Designing a minibinder for a DUF3108 domain-containing protein

How can one small protein cover an oily surface while also satisfying the charges beside it? This site on a DUF3108 domain-containing protein from Alphaproteobacteria poses that problem, with hydrophobic strand residues lying near arginines, a lysine and an aspartate. The starting binder has 69 residues and faces the site with three helices and their connecting loops. Every structure and binding outcome here comes from computation, and none from experiment.

Target sequence: MMVDRRMFLSGMVAAGLAPGMANASGTHVWSFDVARNGSNIGRHDVAVNINGSKLVARTSIIFEIGFGPIVLYRYNHEIEENWLGNEIQTISAYTNRDGRETSLRLARDNNQFVGKLNDKQVQLPLHRPTAYWNMSLPGSQNLIETQDGQVFRLQWTSQDDMISYKGKRIPAKRWQSDGDLELTLLTTEKFGWSGMRFDFKDASFTYTARELGSFIKR

Starting binder sequence: QEEAEKALEEFFKSLSPEGKEELKELIEDIFDDIIFIIDDDDDGEFSEEEKEILSIIQFLFPLFWEDDE

Backbone model:
């Protein structure tokens, strides 16, 4: 009887970790400097707050493209995602591109998103947003682009790679997407999203990490 | 105003030939973006920020043709 009691308590402690909840409660932060053709244009920052089954992800993107004293392009994009377990509940996004503003607000309604793009009612398929903190994103065949709710169809390949982070070389995986979104995404076991590169309108964009969060998959 | 335009012209003249070509390509890309966006907009109006950018581009474009002579 005493042996069963001691084994029972040990088993209960060991059973406290579940898949998808391995990440500790608290805040996980990614911060990237972004360069266009080698020149720094701004930042892409993400904070993921985890409290039990609830996850809130907040993204801020600020780009400014100029030449010497001249500013020729300003871009600001803000996203908030609310998750419960592995199920996205809401997406709120704001875009300001040279004074032209767009707002996207989506809420889960059964197996779809319902909400507004600016003042217009929309219904969209229930796909993950283009939010790179989420390690379920590489390999996904459908995403919702957060500026206007466009559905991106894409496919992925991957291969082994390495990154440099704070003076250390770290094993990574290099994902290449093709289709409606064409980018290179770098991921690591420890940090998840670890770098990114894409081309747009004949310019090359490169992400360099100042801070990396954790491998988080929803 | 006139002082801002003078400073902008002096900046342009300070650029190497490679710098001028890079600036030309950039302002052409930005101009095309602004025009593409307005074509998709139901209202068809430029923002105040877009108007400011277009004013700068309109001032700079003729300077490239002067260098071709």
């Amino acid at each position: 009887m005493m042996v069963d009691r001691r084994m029972f308590l040990s088993g209960m402690v060991a059973a406290g970790l579940a898949p998808g909840m391995a990440n500790a409660s608290g805040t996980h932060v990614w911060s990237f400097d972004v360069a266009r053709n080698g020149s720094n244009i701004g930042r892409h920052d993400v904070a993921v707050n985890i409290n039990g089954s609830k996850l809130v992800a907040r993204t801020s993107i600020i780009f400014e493209i100029g030449f010497g004293p001249i500013v020729l392009y300003r871009y600001n994009h803000e996203i908030e995602e609310n998750w419960l377990g592995n199920e996205i509940q809401t997406i709120s996004a704001y875009t300001n591109r040279d004074g032209r503003e767009t707002s996207l607000r989506l809420a889960r309604d059964n197996n779809q998103f319902v909400g507004k793009l600016n003042d217009k009612q929309v219904q969209l398929p229930l796909h993950r947003p283009t939010a790179y903190w989420n390690m379920s994103l590489p390999g996904s065949q459908n995403l919702i682009e957060t500026q206007d709710g466009q559905v991106f169809r894409l496919q992925w390949t991957s291969q082994d790679d390495m990154i440099s982070y704070k003076g250390k070389r770290i094993p990574a995986k290099r994902w290449q997407s093709d289709g409606d979104l064409e980018l290179t995404l770098l991921t690591t076991e420890k940090f998840g999203w670890s770098g990114m590169r894409f081309d747009f309108k004949d310019a090359s964009f490169t992400y360099t990490a100042r801070e990396l969060g954790s491998f988080i998959k929803r | 105003q006139e002082e801002a335009e003078k400073a902008l012209e002096e900046f342009f003249k300070s650029l190497s030939p490679e710098g001028k070509e890079e600036l030309k390509e950039l302002i052409e890309d930005i101009f095309d973006d602004i025009i593409f966006i307005i074509d998709d907009d139901d209202d068809g109006e430029f923002s105040e920020e877009e108007k400011e950018i277009l004013s700068i581009i309109q001032f700079l474009f003729p300077l490239f043709w002067e260098d071709d002579e």

All replacements are in the binder. Each trial builds on, and is compared with, the best design so far, initially the starting sequence.

Trial 1. What happens with threonine in place of Glu49, glutamine in place of Glu50 and asparagine in place of Ile56, all in helix 3?

Prediction: The modelled interaction gets weaker. Originally, Glu49 rests against target Asp98 and Gly99, Glu50 forms a salt bridge with target Arg100, and Ile56 touches target Ile70. Removing a charge pair and a hydrophobic contact may be responsible, but the variant cannot be placed reliably, so its contacts are unknown.

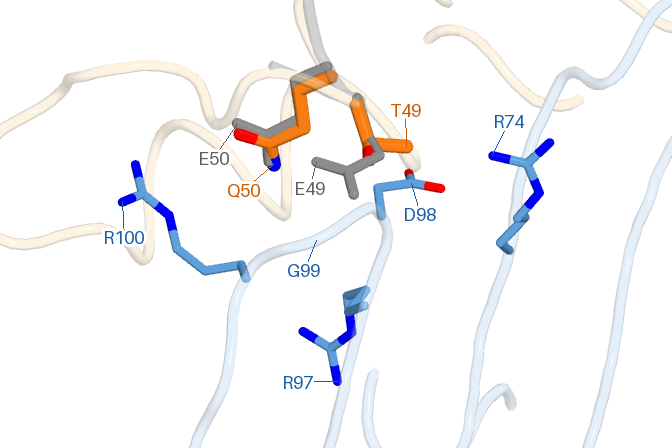
Threonine in place of Glu49 and glutamine in place of Glu50 near target Asp98, Gly99 and Arg100, with old side chains gray, new ones orange and target residues blue. These views use one predicted model apiece and draw its polar contacts as dashes; the discussion ignores those that don't recur across predictions.

Trial 2. What does asparagine in place of Ile56 do alone?

Prediction: Predicted affinity decreases sharply, and no dependable bound arrangement emerges. Asparagine is similar in size to isoleucine but polar, which suggests that the starting design relies on hydrophobic contact with target Ile70 here.

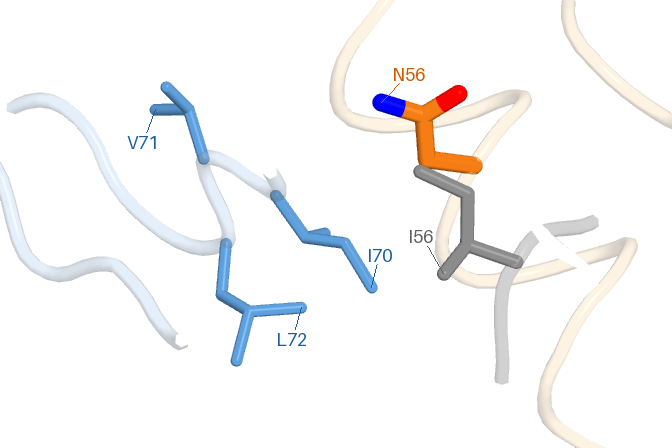
Asparagine in place of Ile56, beside target Ile70, Val71 and Leu72.

Trial 3. How does the binder fare with glutamine in place of Leu15, isoleucine in place of Glu22 and aspartate in place of Glu49?

Prediction: The set is predicted to diminish binding greatly. Leu15, in a loop, and Glu22, in helix 2, originally lie against target Phe67. Polar glutamine may suit that ring poorly, and aspartate shortens the reach toward target Asp98. With the variant's placement uncertain, neither explanation can be confirmed.

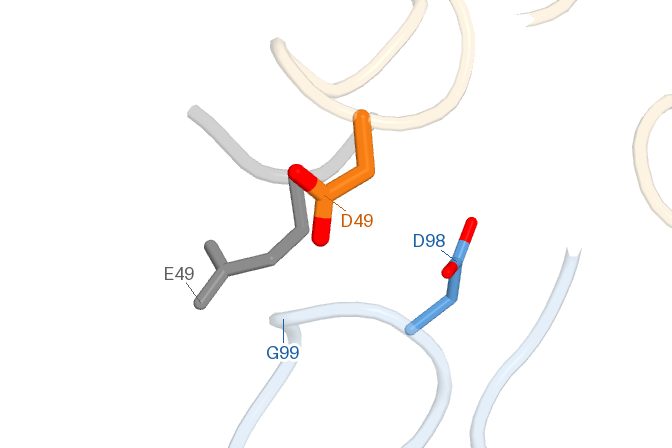
Aspartate in place of Glu49, beside target Asp98 and Gly99.

Trial 4. What follows from glutamate in place of Asp33, arginine in place of Glu49 and aspartate in place of Glu50?

Prediction: The modelled interaction gets much weaker, leaving no trustworthy geometry. In the starting design, Asp33 of helix 2 pairs with target Lys201, and Glu50 with target Arg100. Both keep their charge but change length, which could misalign the salt bridges, while Arg49 brings positive charge near the target's arginines.

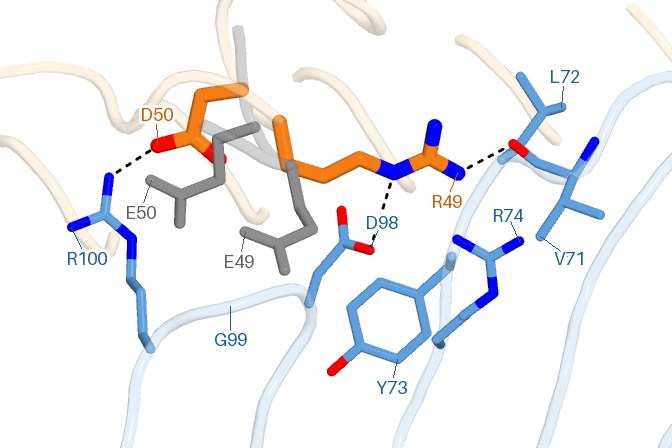
Arginine in place of Glu49 and aspartate in place of Glu50, with target residues including Arg74, Asp98 and Arg100.

Trial 5. What is the effect of threonine in place of Leu8, in helix 1?

Prediction: Predicted affinity decreases. Leu8 sits against target Ile70, whereas the shorter threonine only grazes it. In this setting, nothing appears to make up for the lost hydrophobic contact.

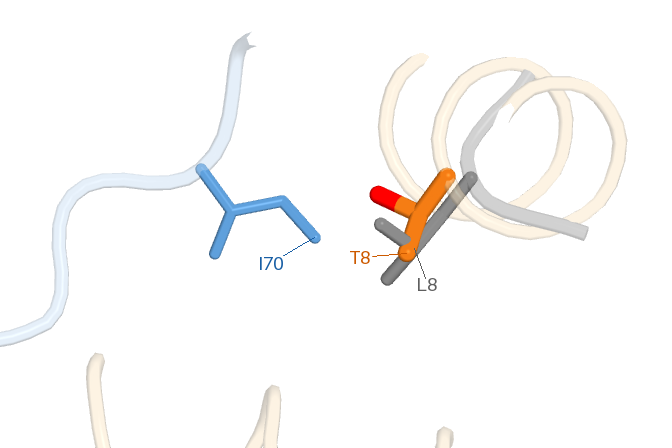
Threonine in place of Leu8, beside target Ile70.

Trial 6. What about tryptophan in place of Phe11, tyrosine in place of Leu23 and serine in place of Asp33?

Prediction: Computed affinity decreases steeply, and the binder's position becomes uncertain. Phe11 in helix 1 originally spans target Phe67, Gly68, Pro69 and Ile70, and Leu23 in helix 2 also meets Phe67. Larger side chains might crowd this patch, and serine cannot keep the salt bridge to target Lys201.

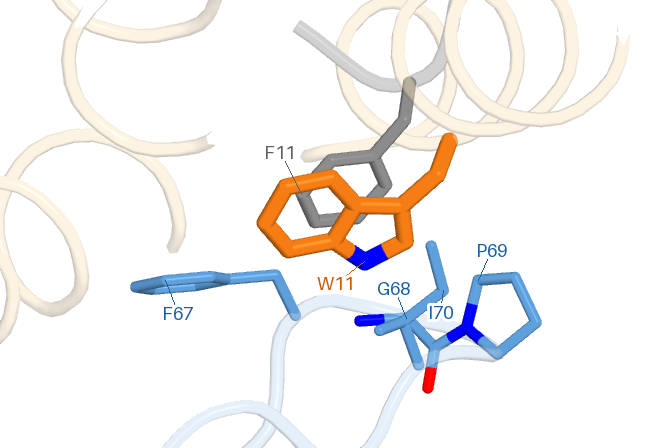
Tryptophan in place of Phe11, beside target Phe67, Gly68, Pro69 and Ile70.

Trial 7. How do isoleucine in place of Leu23, arginine in place of Ser47 and glycine in place of Glu50 affect the design?

Prediction: Together they are predicted to diminish binding severely. Loop residue Ser47 originally hydrogen bonds to the backbone of target Asp98, a close approach that may not accommodate arginine. Glycine removes the acid facing target Arg100 and tends to loosen helices, while isoleucine changes the shape offered to target Phe67. No reliable complex is available to distinguish these possibilities.

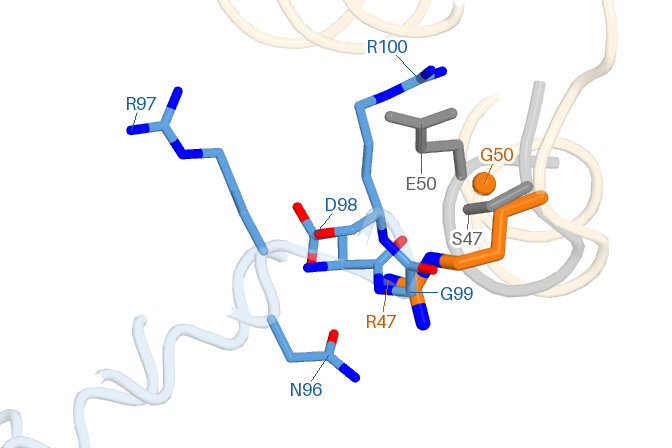
Arginine in place of Ser47 and glycine in place of Glu50, overlaid on the earlier design's pose near target Asp98, Gly99 and Arg100.

Trial 8. What comes of lysine in place of Ile30 in helix 2, with serine in place of Asp41 and isoleucine in place of Phe46 in the following loop?

Prediction: Predicted affinity increases, and all three replacements are carried forward. Like Ile30, Lys30 lies against target Leu72, but it also hydrogen bonds to that residue's backbone and forms a salt bridge with target Asp98. A hydrocarbon stem with a charged tip plausibly suits this boundary, though its contribution is not isolated. Ser41 gives up a salt bridge to target Arg100, which position 46 only brushes before and after. Elsewhere, binder Leu23 gains contact with target Ile70 as Ile56 draws away from it, and binder Ile27 reaches target Leu72.

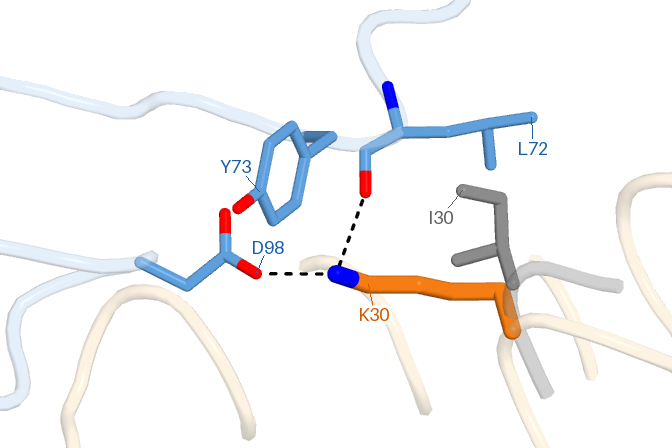
Lysine in place of Ile30, beside target Leu72, Tyr73 and Asp98.

Trial 9. What does glutamate in place of Lys51, in helix 3, do?

Prediction: Predicted affinity stays about the same, and the replacement is not kept. Neither side chain holds a contact with the target, which probably explains why charge reversal is tolerated, although binder Leu23 slips off target Ile70.

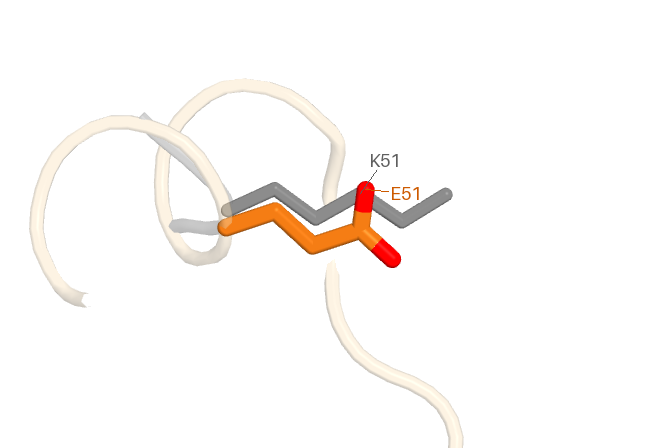
Glutamate in place of Lys51, with no target residue close enough to draw.

Trial 10. How does asparagine in place of Ile56 fare in the best design so far?

Prediction: The modelled interaction is essentially unchanged, so Ile56 stays. Unlike in trial 2, isoleucine now only skims target Ile70, so there may be little to lose. Asn56 finds no lasting partner. Binder Ile27 and Ile53 leave target Leu72, perhaps offset by binder Asp29 pairing with target Lys201 and binder Leu60 meeting target Ile70.

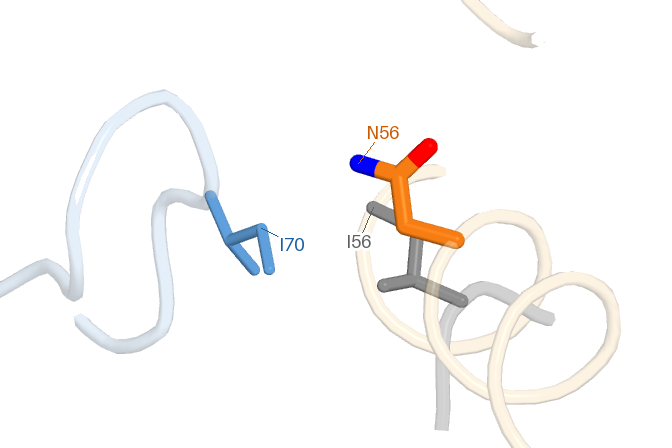
Asparagine in place of Ile56, beside target Ile70.

Trial 11. What happens with methionine in place of Ile35, threonine in place of Ser47 and threonine in place of Glu49?

Prediction: The combination is predicted to boost binding and becomes the best design so far. Thr47 preserves serine's hydrogen bond to the target's Asp98 backbone and its contact with Gly99, and also reaches Arg100. Keeping a hydroxyl while adding a methyl may improve the fit, though the three replacements share the credit. Thr49 retains contact with target Asp98 but loses Gly99, and position 35 in helix 2 remains off the interface.

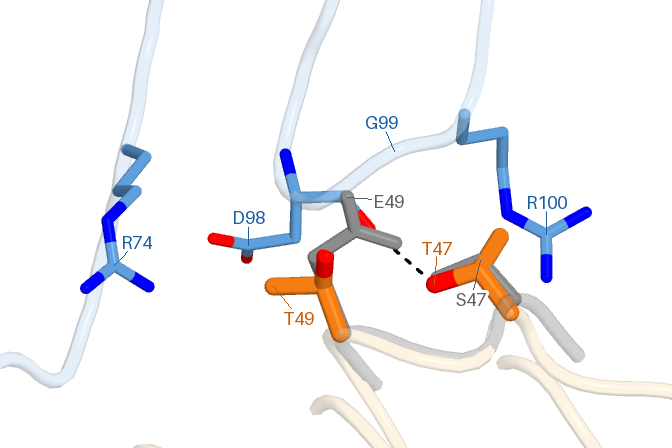
Threonine in place of both Ser47 and Glu49, near target Arg74, Asp98, Gly99 and Arg100.

Trial 12. What results from proline in place of Asp29, methionine in place of Lys30 and arginine in place of Ile57?

Prediction: The modelled interaction gets far weaker, with no credible placement. Proline removes Asp29's salt bridge to target Lys201 and may distort helix 2. Methionine cannot reproduce lysine's polar bonds, and arginine puts a charge where Ile57 of helix 3 meets target Leu72. Any of these could contribute.

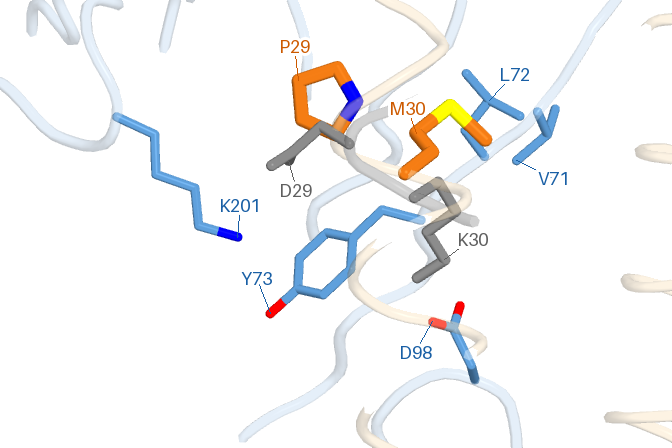
Methionine in place of Lys30 and proline in place of Asp29, overlaid on the earlier design's pose near target Leu72, Asp98 and Lys201.

Trial 13. What is the effect of glutamate in place of Phe11, leucine in place of Lys30 and asparagine in place of Ile56?

Prediction: Computed affinity increases, and all three are kept. Asn56 now rests on target Ile70 and hydrogen bonds to the backbone of Val71, apparently giving its amide the partner it lacks in trial 10. Leu30 gives up lysine's polar bonds but touches target Tyr73 as well as Leu72. Glu11 retains only Phe67 from the target stretch that phenylalanine covers.

The surroundings also shift. Binder Leu8 and Phe12 move onto target Phe67, binder Glu22 and Leu26 leave it, and Leu26 meets target Arg36. The gain may reflect this rearrangement as a whole.

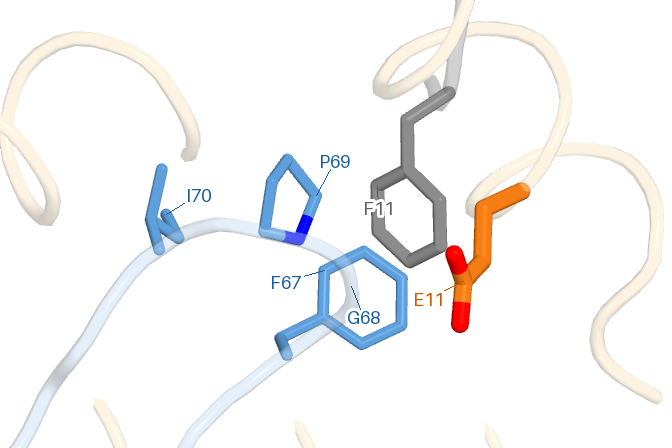
Glutamate in place of Phe11, beside target Phe67, Gly68, Pro69 and Ile70.

Trial 14. How does threonine in place of Leu8 fare in the best design so far?

Prediction: The modelled interaction gets stronger, and Thr8 is carried forward. It keeps leucine's contacts with target Phe67 and Ile70, while binder Ala4 and Ala7 settle against target Pro69. Binder Leu26 and Ile27 lose contact with target Ile65 and Leu72, respectively. A smaller side chain may let helix 1 approach more closely, something the setting of trial 5, with bulky Phe11 still present, perhaps prevents.

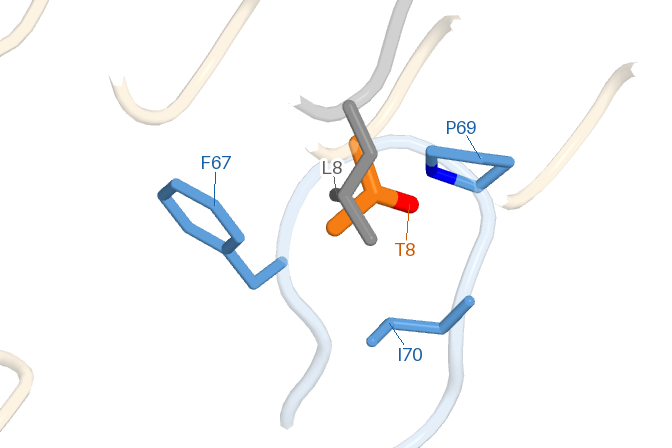
Threonine in place of Leu8, beside target Phe67, Pro69 and Ile70.

Trial 15. What about proline in place of Ala7, alanine in place of Glu11 and threonine in place of Ile37?

Prediction: Expected affinity holds roughly level, and the set is not adopted. Pro7 still touches target Pro69, and Ala11 keeps target Phe67 while losing Gly68. In helix 2, Thr37 exchanges packing against target Arg97 for a hydrogen bond and stays against Arg100. These modest trades may balance out.

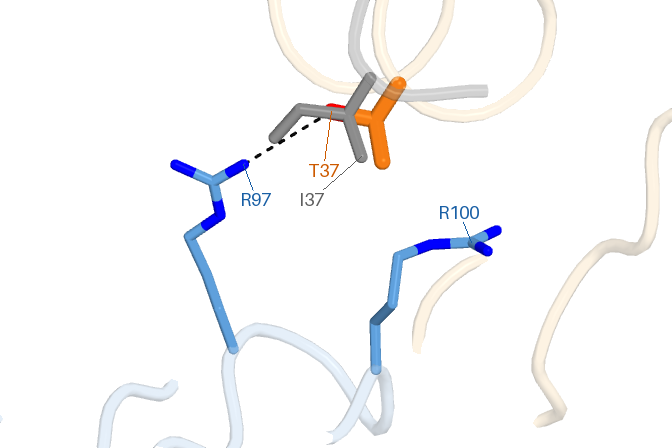
Threonine in place of Ile37, beside target Arg97 and Arg100.

Trial 16. What follows from glutamate in place of Gln58, in helix 3?

Prediction: Predicted binding hardly changes, so Gln58 remains. Neither residue engages the target consistently, and the added charge presumably has little to attract or repel there.

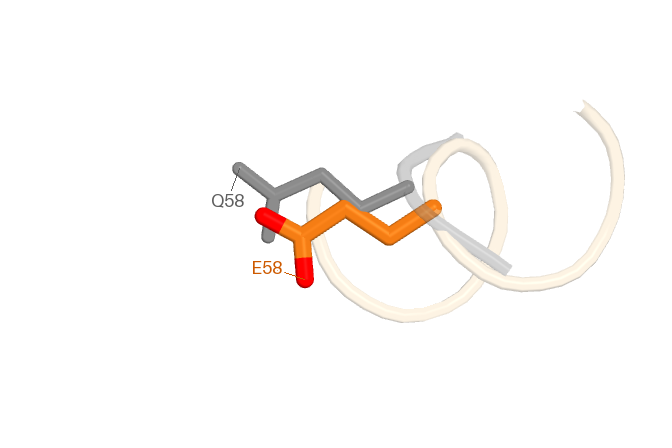
Glutamate in place of Gln58, with no target residue near enough to show.

Trial 17. How does the design respond to threonine in place of Ile37, aspartate in place of Glu50 and arginine in place of Leu60?

Prediction: Predicted affinity decreases dramatically, and the bound arrangement is unresolved. Leu60 of helix 3 sits among target Phe67, Ile70 and Leu72, probably a costly place for a charge. Glu50 shares a backbone hydrogen bond with target Asp98 and a salt bridge with Arg100, which shorter aspartate may struggle to reach. Thr37 is tolerated in trial 15, making the other two likelier causes.

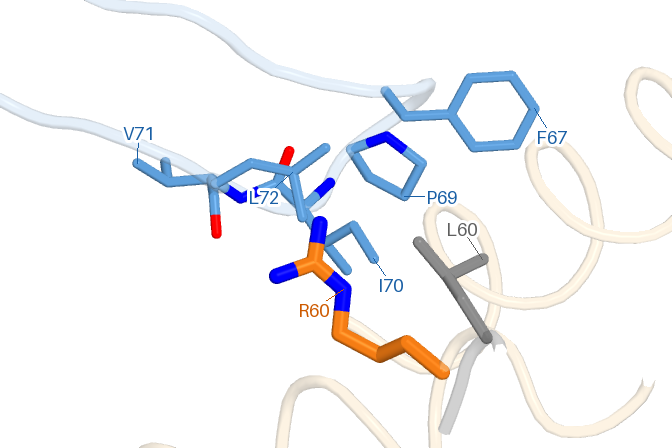
Arginine in place of Leu60, overlaid on the earlier design's pose near target Phe67, Ile70 and Leu72.

The best design overall comes from trial 14, and its predicted binding is far stronger than the starting binder's. It carries Thr8, Glu11, Leu30, Met35, Ser41, Ile46, Thr47, Thr49 and Asn56.

Final binder sequence: QEEAEKATEEEFKSLSPEGKEELKELIEDLFDDIMFIIDDSDDGEITETEKEILSNIQFLFPLFWEDDE

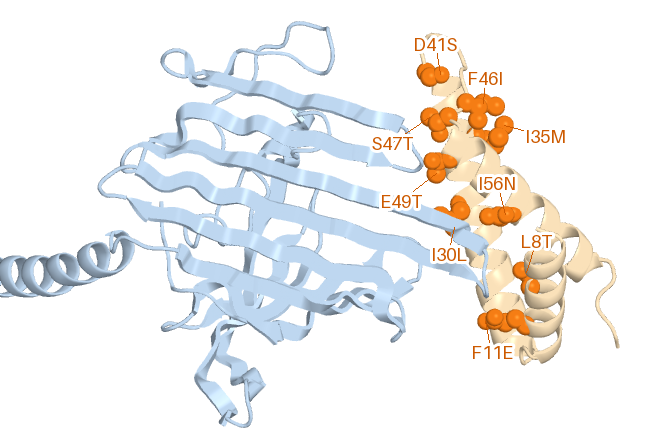
The whole final complex, with the target pale blue, the binder pale orange and side chains that differ from the start as orange spheres.

For the target's hydrophobic stretch from Phe67 to Tyr73, the predictions favor a largely nonpolar cover, supplied by binder Phe12, Leu15, Leu23, Leu30, Ile53 and Leu60. Small side chains at binder positions 4, 7 and 8 fit around target Pro69 and Ile70, and an amide at 56 can bond to the target's Val71 backbone. Thr8 and Asn56 depend on their surroundings, since each alone lowers the starting design's predicted affinity.

At the charged edge, the predictions favor binder Asp33 facing target Arg97 and Lys201, Glu50 facing target Arg100, and a small hydroxyl side chain at 47 for the target's Asp98 backbone. Binder Glu52 adds a salt bridge to target Arg74. The changes to avoid, judged only from combined replacements, are shortening or neutralizing Glu50, altering Asp33, crowding target Phe67 with larger rings, putting arginine at binder positions 47, 49, 57 or 60, and placing proline in the middle of helix 2.